Q: The target is an ASCH domain-containing protein from Actinomycetes: MDDAMYQPTEEDLEPAGRAAPAAPAATQSLPFHHSYLDAVRTGRKTTTVRLRNTVGTGPVDLVFELDDEMVLPGEVTRVTSKRVGELTDADAVADGFRDLAELQDRLRFHYPRIEATDDATIVHFRLTG

The starting minibinder is: QVVSYRDLSPRKREFFERFLRLLKENFSDEQIRRQFGVSEGIDLSSEEVLLRLFYNFPYYFYI

Predicted complex (target, then binder):
Amino acid sequence: MDDAMYQPTEEDLEPAGRAAPAAPAATQSLPFHHSYLDAVRTGRKTTTVRLRNTVGTGPVDLVFELDDEMVLPGEVTRVTSKRVGELTDADAVADGFRDLAELQDRLRFHYPRIEATDDATIVHFRLTG
Amino acid sequence: QVVSYRDLSPRKREFFERFLRLLKENFSDEQIRRQFGVSEGIDLSSEEVLLRLFYNFPYYFYI
Repeated sequence: MDDAMYQPTEEDLEPAGRAAPAAPAATQSLPFHHSYLDAVRTGRKTTTVRLRNTVGTGPVDLVFELDDEMVLPGEVTRVTSKRVGELTDADAVADGFRDLAELQDRLRFHYPRIEATDDATIVHFRLTG
Repeated sequence: QVVSYRDLSPRKREFFERFLRLLKENFSDEQIRRQFGVSEGIDLSSEEVLLRLFYNFPYYFYI
């Protein structure tokens, strides 16, 4: 449920039997470094780990370049949470990493205040295009 | 060229705002200077400074 829209410019998909085409709608976005593009395209990366989540289930644009048109259509299928200290090898592999040690190294490098007791949001997604 | 916040596309504005929230939640000013190489004389409350930081590290938090 993603009804807390800030300043929507929306393009609604038409539901069966009721059409209300309007101004283009703002689709929620998940940014990624472009180095993850191949992993996402091949299905090796189906999650992203966020310490501050901004997306909910539903349609999402997967954005791989800030000044580029590298955007893949997707859907957030599930949003789950666990403590950083409870992350597993399976979580790391779903995120596109070799194992938990690699995921933990990247988290500590990018989040200098991270603690095992912090909440990590795991955003599950799939490509739809 | 770097422009003001008002000249950013809606998507870039959203990404900038997400970046700022994560930056402020995860770093003190001293940690920002150390982690991103920002000199003591540079004003970290300046929108222009924060935009430059964003353009240099736009995907910093996204793993």

A: The structures and outcomes discussed here are a model's predictions, plausible but never measured.

Q: The binder's Tyr60 rests on target His110 and hydrogen-bonds to the backbone there and at Phe109. Would a Tyr60Glu mutant lose grip?

A: Yes, its predicted grip loosens, so the starting design remains the reference, the best so far. No reliable binding pose emerges. Glutamate probably cannot replace the ring's packing.

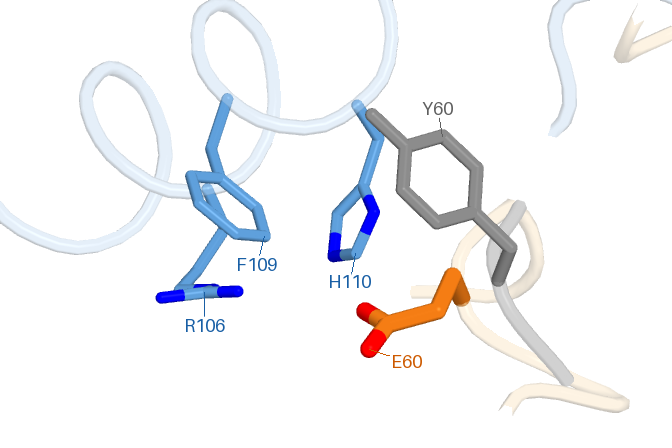
Tyr60Glu near target Phe109 and His110, with the old side chain gray, the new one orange and target residues blue. Only one of the repeated predictions is pictured each time, with dashes for its possible hydrogen bonds; only those that persist from model to model count as bonds in the text.

Q: Binder Phe27 lies against target Pro112. Any binding penalty from Phe27Glu?

A: Yes, a penalty is predicted, and the mutant's placement is uncertain. Aromatic rings pack well against proline, which a charged carboxylate is unlikely to match.

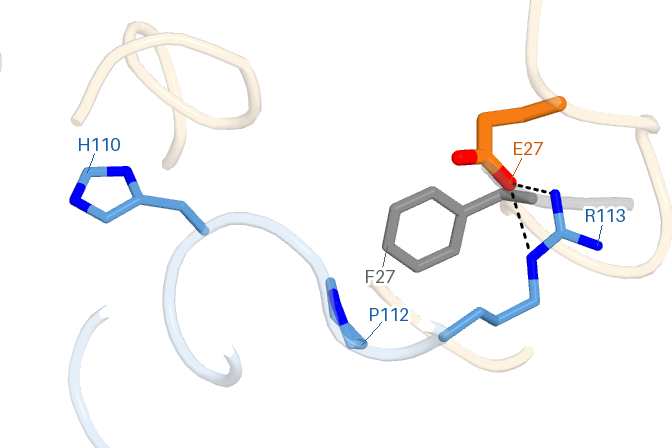
Phe27Glu beside target Pro112 and Arg113.

Q: Binder Arg18 hydrogen-bonds to target Thr54 and the Ser29 backbone, while binder Phe54 touches target Leu66. What happens with Arg18Asn plus Phe54Lys?

A: Predicted binding falls sharply, with no dependable pose. Asparagine may be too short and lysine too polar for those partners, but their effects cannot be separated.

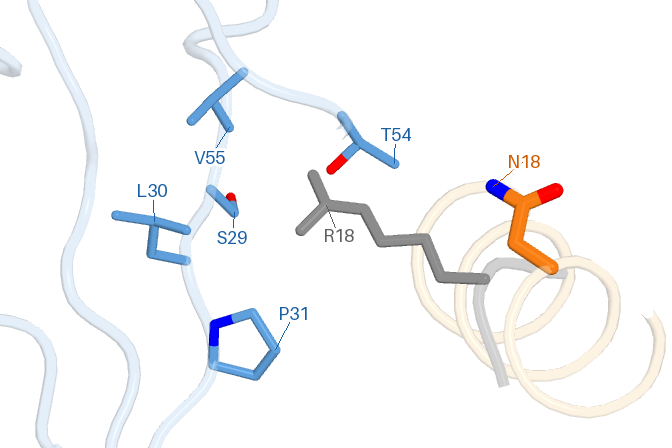
Arg18Asn overlaid on the reference pose, near target Ser29 and Thr54.

Q: Glu25, in the binder's first helix, forms a salt bridge with target Arg52. After Glu25Asp, how well does it bind?

A: Better than before, the model predicts, and this becomes the reference. The bridge survives, and binder Ile63 gains contact with target Tyr36. The shorter acid may hold the same partner while letting the binder sit more favorably.

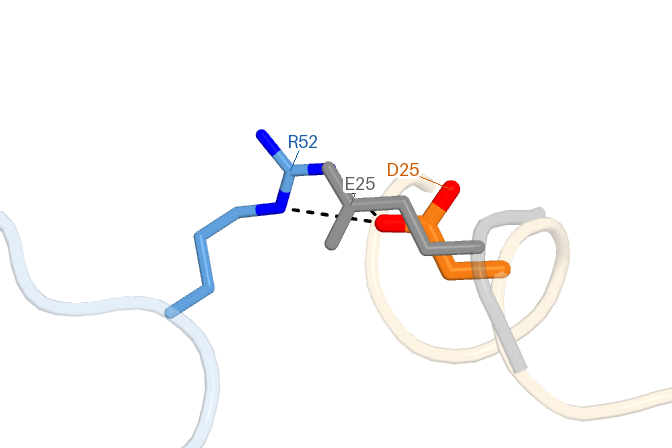
Glu25Asp beside target Arg52.

Q: Binder Asn26 sits against target Tyr111. Would Asn26Ser loosen the grip?

A: Yes, greatly, in the prediction, and the binder cannot be placed with confidence. Serine may be too small to fill the space beside that ring.

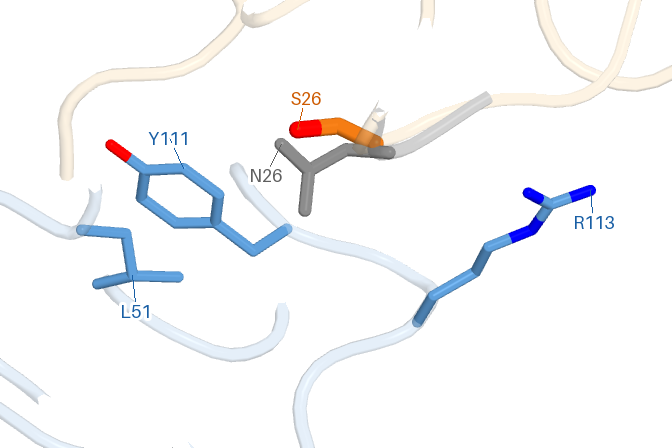
Asn26Ser superimposed on the reference pose, near target Tyr111.

Q: Binder Glu47 has no lasting target contact, while binder Tyr62 leans on target Pro31 and Arg50. Any penalty from Glu47Val with Tyr62Gln?

A: Yes, computed binding is weaker. Val47 makes no steady contact either, and Gln62 keeps target Pro31 and hydrogen-bonds to Arg50. Binder Leu22 and Tyr59 gain contacts, but Ile63 loses target Tyr36. Removing the ring may be the cost, though valine could also unsettle the third helix.

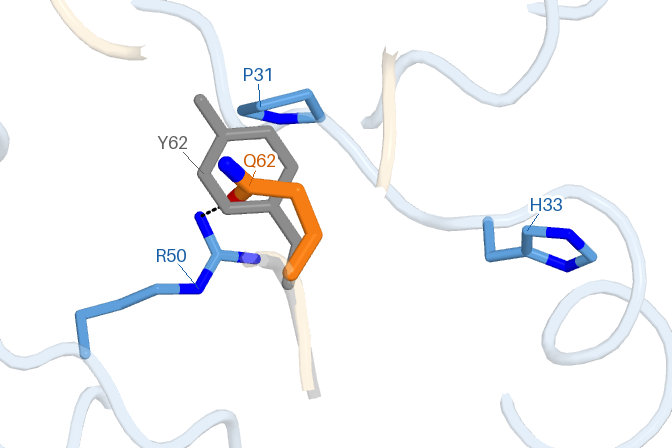
Tyr62Gln among target Pro31, His33 and Arg50.

Q: In the reference, binder Leu22 only grazes target Arg52 and Tyr111. What does Leu22Arg do to binding?

A: Modelled binding decreases steeply. Arg22 lies along target Arg52 and hydrogen-bonds to its backbone, but the binder shifts. Despite gains elsewhere, its Arg11 loses the bond to target Ser29, and its Tyr59 stops packing against target Leu66. Bringing two positive charges together may be responsible.

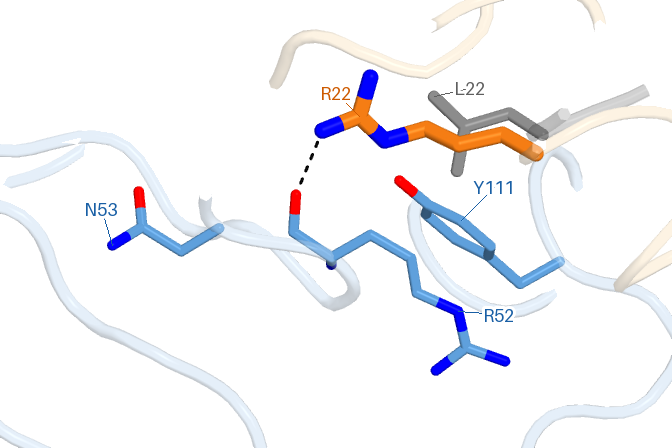
Leu22Arg near target Arg52, Asn53 and Tyr111.

Q: Binder Phe16 has no steady partner on the target, and Leu22 has only those glancing contacts. How well does Phe16Tyr plus Leu22Phe bind?

A: Far less well, by prediction. There is no trustworthy pose to explain it. Either change might disturb the packing of the binder's first helix.

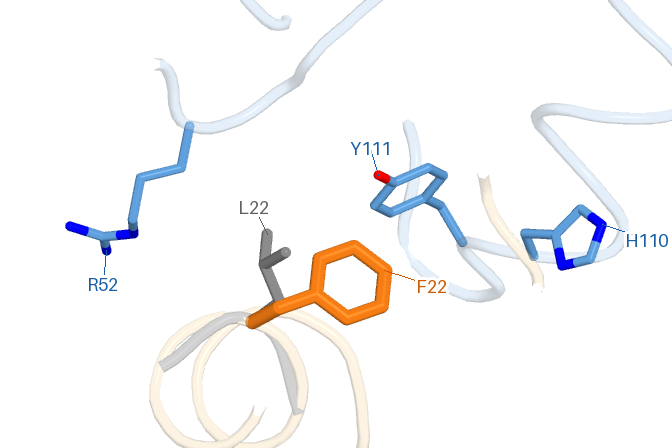
Leu22Phe laid over the reference pose, near target Arg52 and Tyr111.

Q: Gln35, in the binder's second helix, just brushes target Phe109. Would Gln35Val lose grip?

A: Yes, a much looser grip is expected, with no settled pose. So faint a contact does not explain the loss, though valine's branched side chain tends to suit helices poorly.

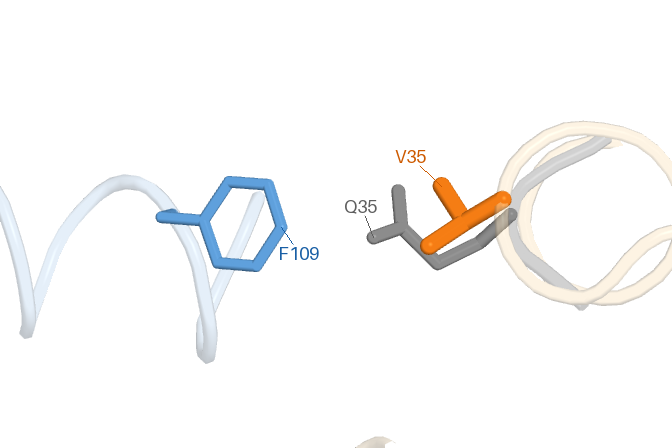
Gln35Val overlaid on the reference pose, beside target Phe109.

Q: Gln31, in the same helix, lightly touches target Pro112 and Arg113. Any penalty from Gln31Glu?

A: None; it's a predicted bonus, and it joins Asp25 in the reference. Glu31 forms a salt bridge with target Arg113, while binder Ile63 trades target Tyr36 for His110. The gain probably comes from adding a complementary charge with little change in shape.

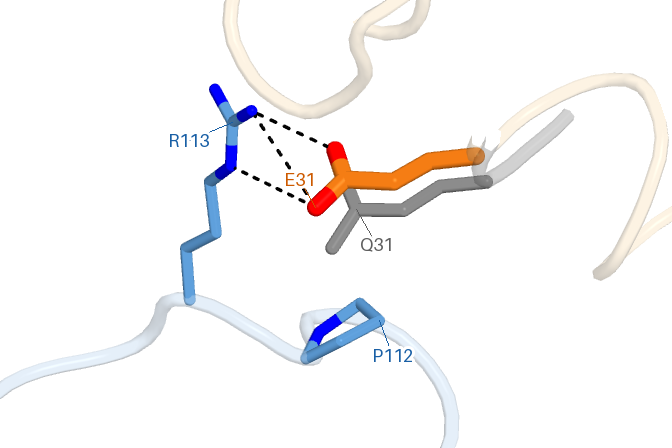
Gln31Glu beside target Pro112 and Arg113.

Q: Binder Leu22 now packs against target Arg52. What happens if Leu22Arg goes into this reference?

A: Predicted binding again drops sharply. Arg22 touches target Arg52 and bonds to its backbone, which apparently cannot offset the like charges or the loss of leucine.

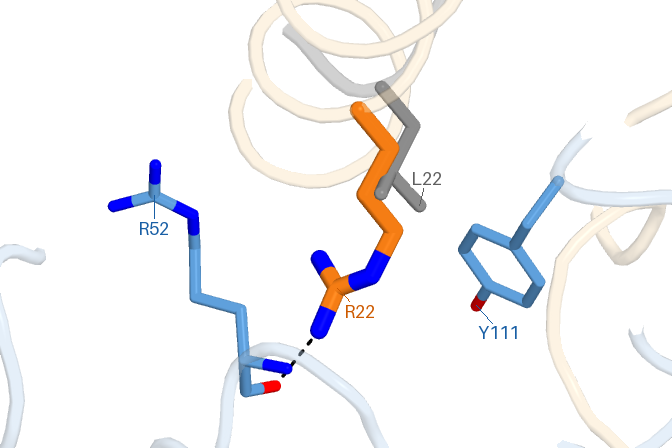
Leu22Arg beside target Arg52 and Tyr111.

Q: Binder Asn26 still contacts target Tyr111. After Asn26Ser, how well does this version bind?

A: Much less well, according to the model, again without a reliable pose. The repeat suggests that asparagine's size or its amide matters at this end of the helix.

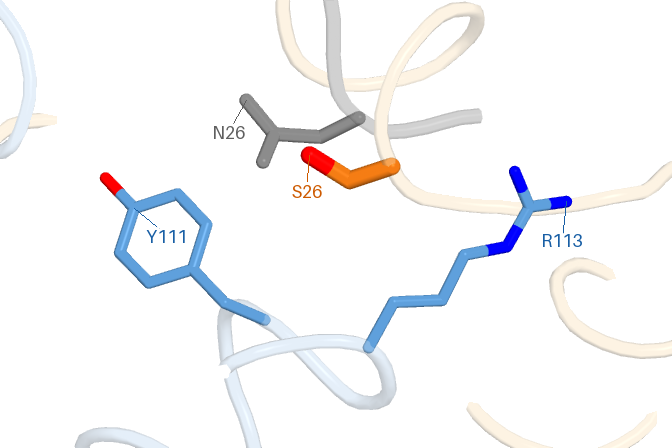
Asn26Ser near target Tyr111 and Arg113.

Q: Would Leu22Arg and Asn26Ser together, replacing those contacts with target Arg52 and Tyr111, loosen the grip?

A: Yes, the computed grip is far weaker. Arg22 bonds to the backbone of target Arg52, while Ser26 touches target Pro112 and bonds through its own backbone to Arg113. The binder's tail gains some contacts and loses others, and its Arg18 lets go of target Ser29. Neither change appears to rescue the other.

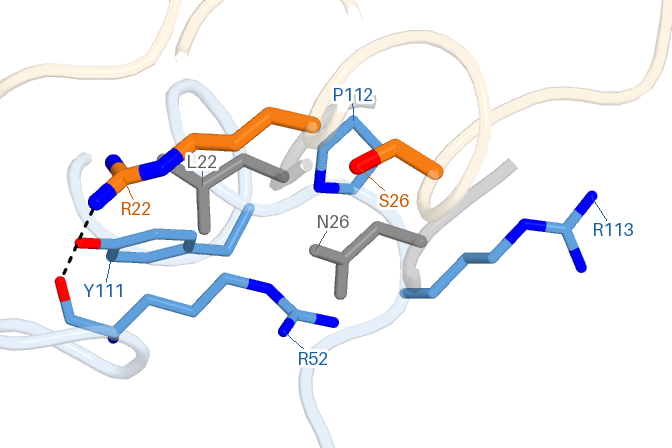
Leu22Arg and Asn26Ser with target Arg52, Tyr111, Pro112 and Arg113.

Q: Binder Lys12 touches target Leu66 and forms a salt bridge with Asp67. Any penalty from Lys12Gln combined with Leu22Arg, opposite target Arg52?

A: Yes, a large one is predicted. Gln12 touches target Leu66 and bonds to its backbone, but the bridge is gone, and Arg22 scarcely reaches the target. Leu22Arg is damaging alone, so the part played by Gln12 is unclear.

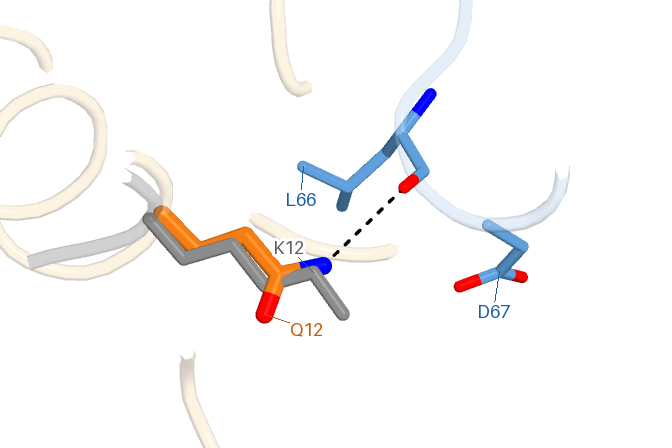
Lys12Gln beside target Leu66 and Asp67.

Q: Binder Leu22 and Asp25 meet target Arg52, through packing and a salt bridge respectively. What happens with Leu22Gln plus Asp25Glu?

A: Expected binding decreases greatly. Gln22 bonds to the backbone of target Leu51, and binder Asn26 to target Arg52, but Glu25 hardly touches that arginine. The new hydrogen bonds seem a poor exchange for the packing and the bridge.

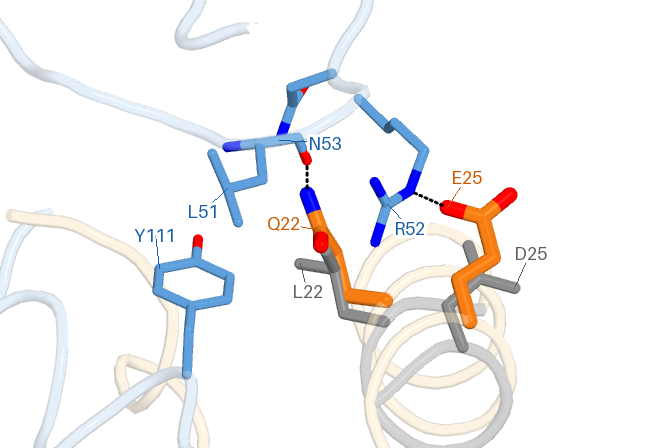
Leu22Gln and Asp25Glu near target Leu51 and Arg52.

Q: Binder Phe54 touches target Leu66. Binder Tyr59 nestles among target Pro31, Phe32, His33, Phe64 and Glu65, bonding to the backbone of Glu65 and Leu66. How well does Phe54Ile plus Tyr59Met bind?

A: Far less well, the model suggests, and it finds no convincing pose. Methionine may not fill that broad site as a ring does, although Ile54 could share the blame.

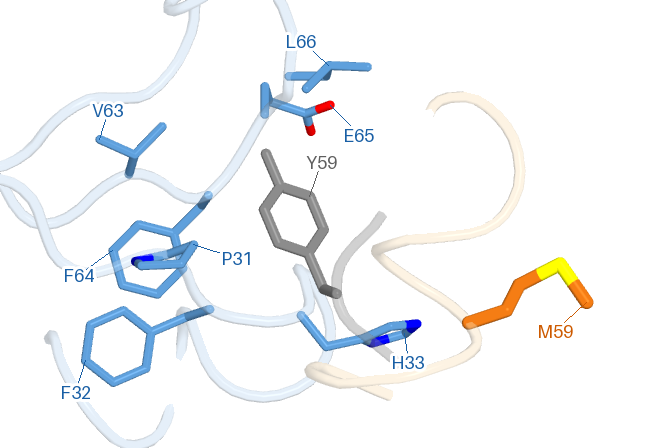
Tyr59Met superimposed on the reference pose, among target Pro31, Phe32, Phe64 and Leu66.

Q: Take Tyr59Phe at that same site, with Tyr62Trp where the binder meets target Pro31 and Arg50. Would this mutant lose grip?

A: No, its predicted grip tightens, and both changes enter the reference. Phe59 gives up the hydrogen bonds and target His33 but adds packing against Val63 and Leu66. Trp62 keeps both partners and forms a backbone-to-backbone bond with target His33.

The binder shifts, gaining packing against target Pro31, Phe109 and His110 while losing Phe97 and bonds to the Ser29 and Phe109 backbones. A better nonpolar fit may outweigh the lost bonds, but neither change can be credited alone.

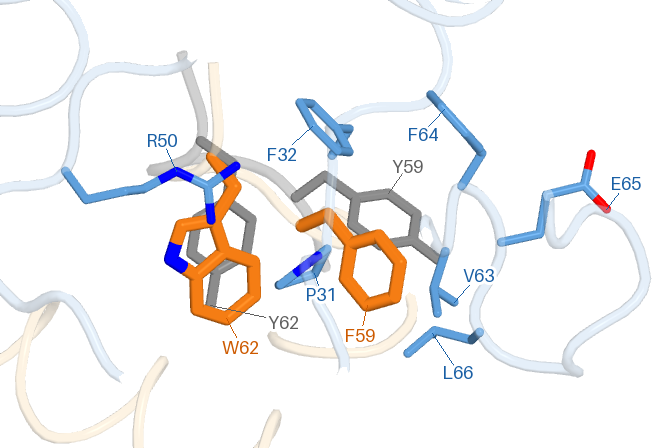
Tyr59Phe and Tyr62Trp with target Pro31, Arg50, Val63 and Leu66.

Q: Binder Phe59 now fills that site, and Lys12 still touches target Leu66 and pairs with Asp67. What happens with Lys12Glu plus Phe59Leu?

A: Computed binding falls a long way, leaving the pose unresolved. Glu12 probably repels target Asp67, and leucine offers less surface than a ring. Either could account for the loss.

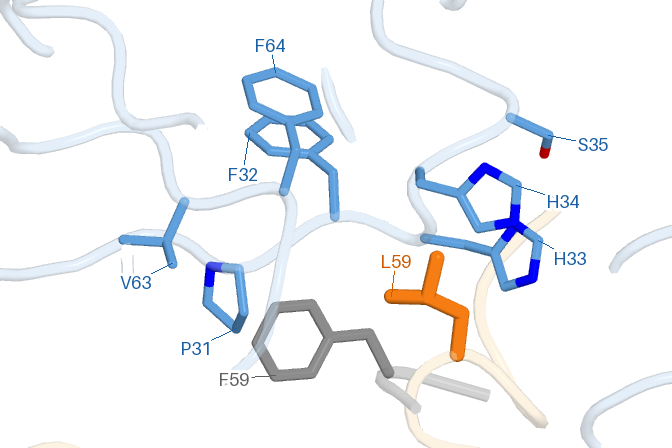
Phe59Leu laid over the reference pose, near target Pro31, Phe32, Val63 and Phe64.

Q: Binder Phe15 covers target Ser29, Pro31 and Val63. After Phe15Arg, how well does it bind?

A: Much less well, by prediction, with no clear placement. The change likely forces a charge onto a mostly nonpolar patch.

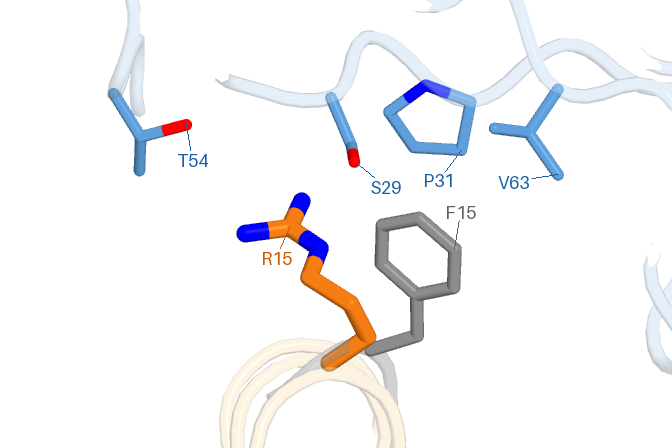
Phe15Arg overlaid on the reference pose, near target Ser29, Pro31 and Val63.

Q: Which design comes out best overall?

A: The one carrying Glu25Asp, Gln31Glu, Tyr59Phe and Tyr62Trp, which has a confidently modelled interface and is predicted to bind far better than the start: QVVSYRDLSPRKREFFERFLRLLKDNFSDEEIRRQFGVSEGIDLSSEEVLLRLFYNFPFYFWI

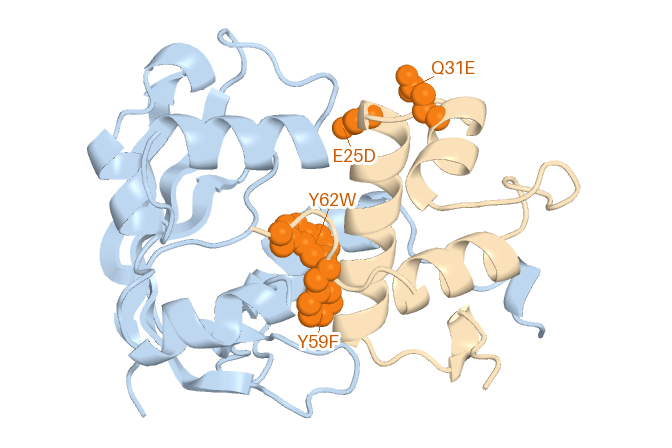
The whole final complex, with the target pale blue, the binder pale orange and side chains that differ from the start as orange spheres.

Q: So what does this target want from a binder?

A: The predictions favor aromatic rings at binder positions 15, 59 and 62, around target Pro31 and the neighboring Val63 to Leu66 stretch. Along target Phe109 to Pro112, they favor keeping the binder's Asn26, Phe27 and Tyr60. They also favor complementary charges: binder Asp25 against target Arg52, and binder Glu31 against target Arg113. The binder's Arg11 and Lys12 pair with target Asp61, Asp67 and Asp68, though neither is changed in isolation.

They disfavor charges in place of the interface rings, arginine in place of Leu22 beside target Arg52, serine at binder position 26 and valine at 35. An extra hydrogen bond is no guarantee of better predicted binding, especially when it costs packing or a salt bridge.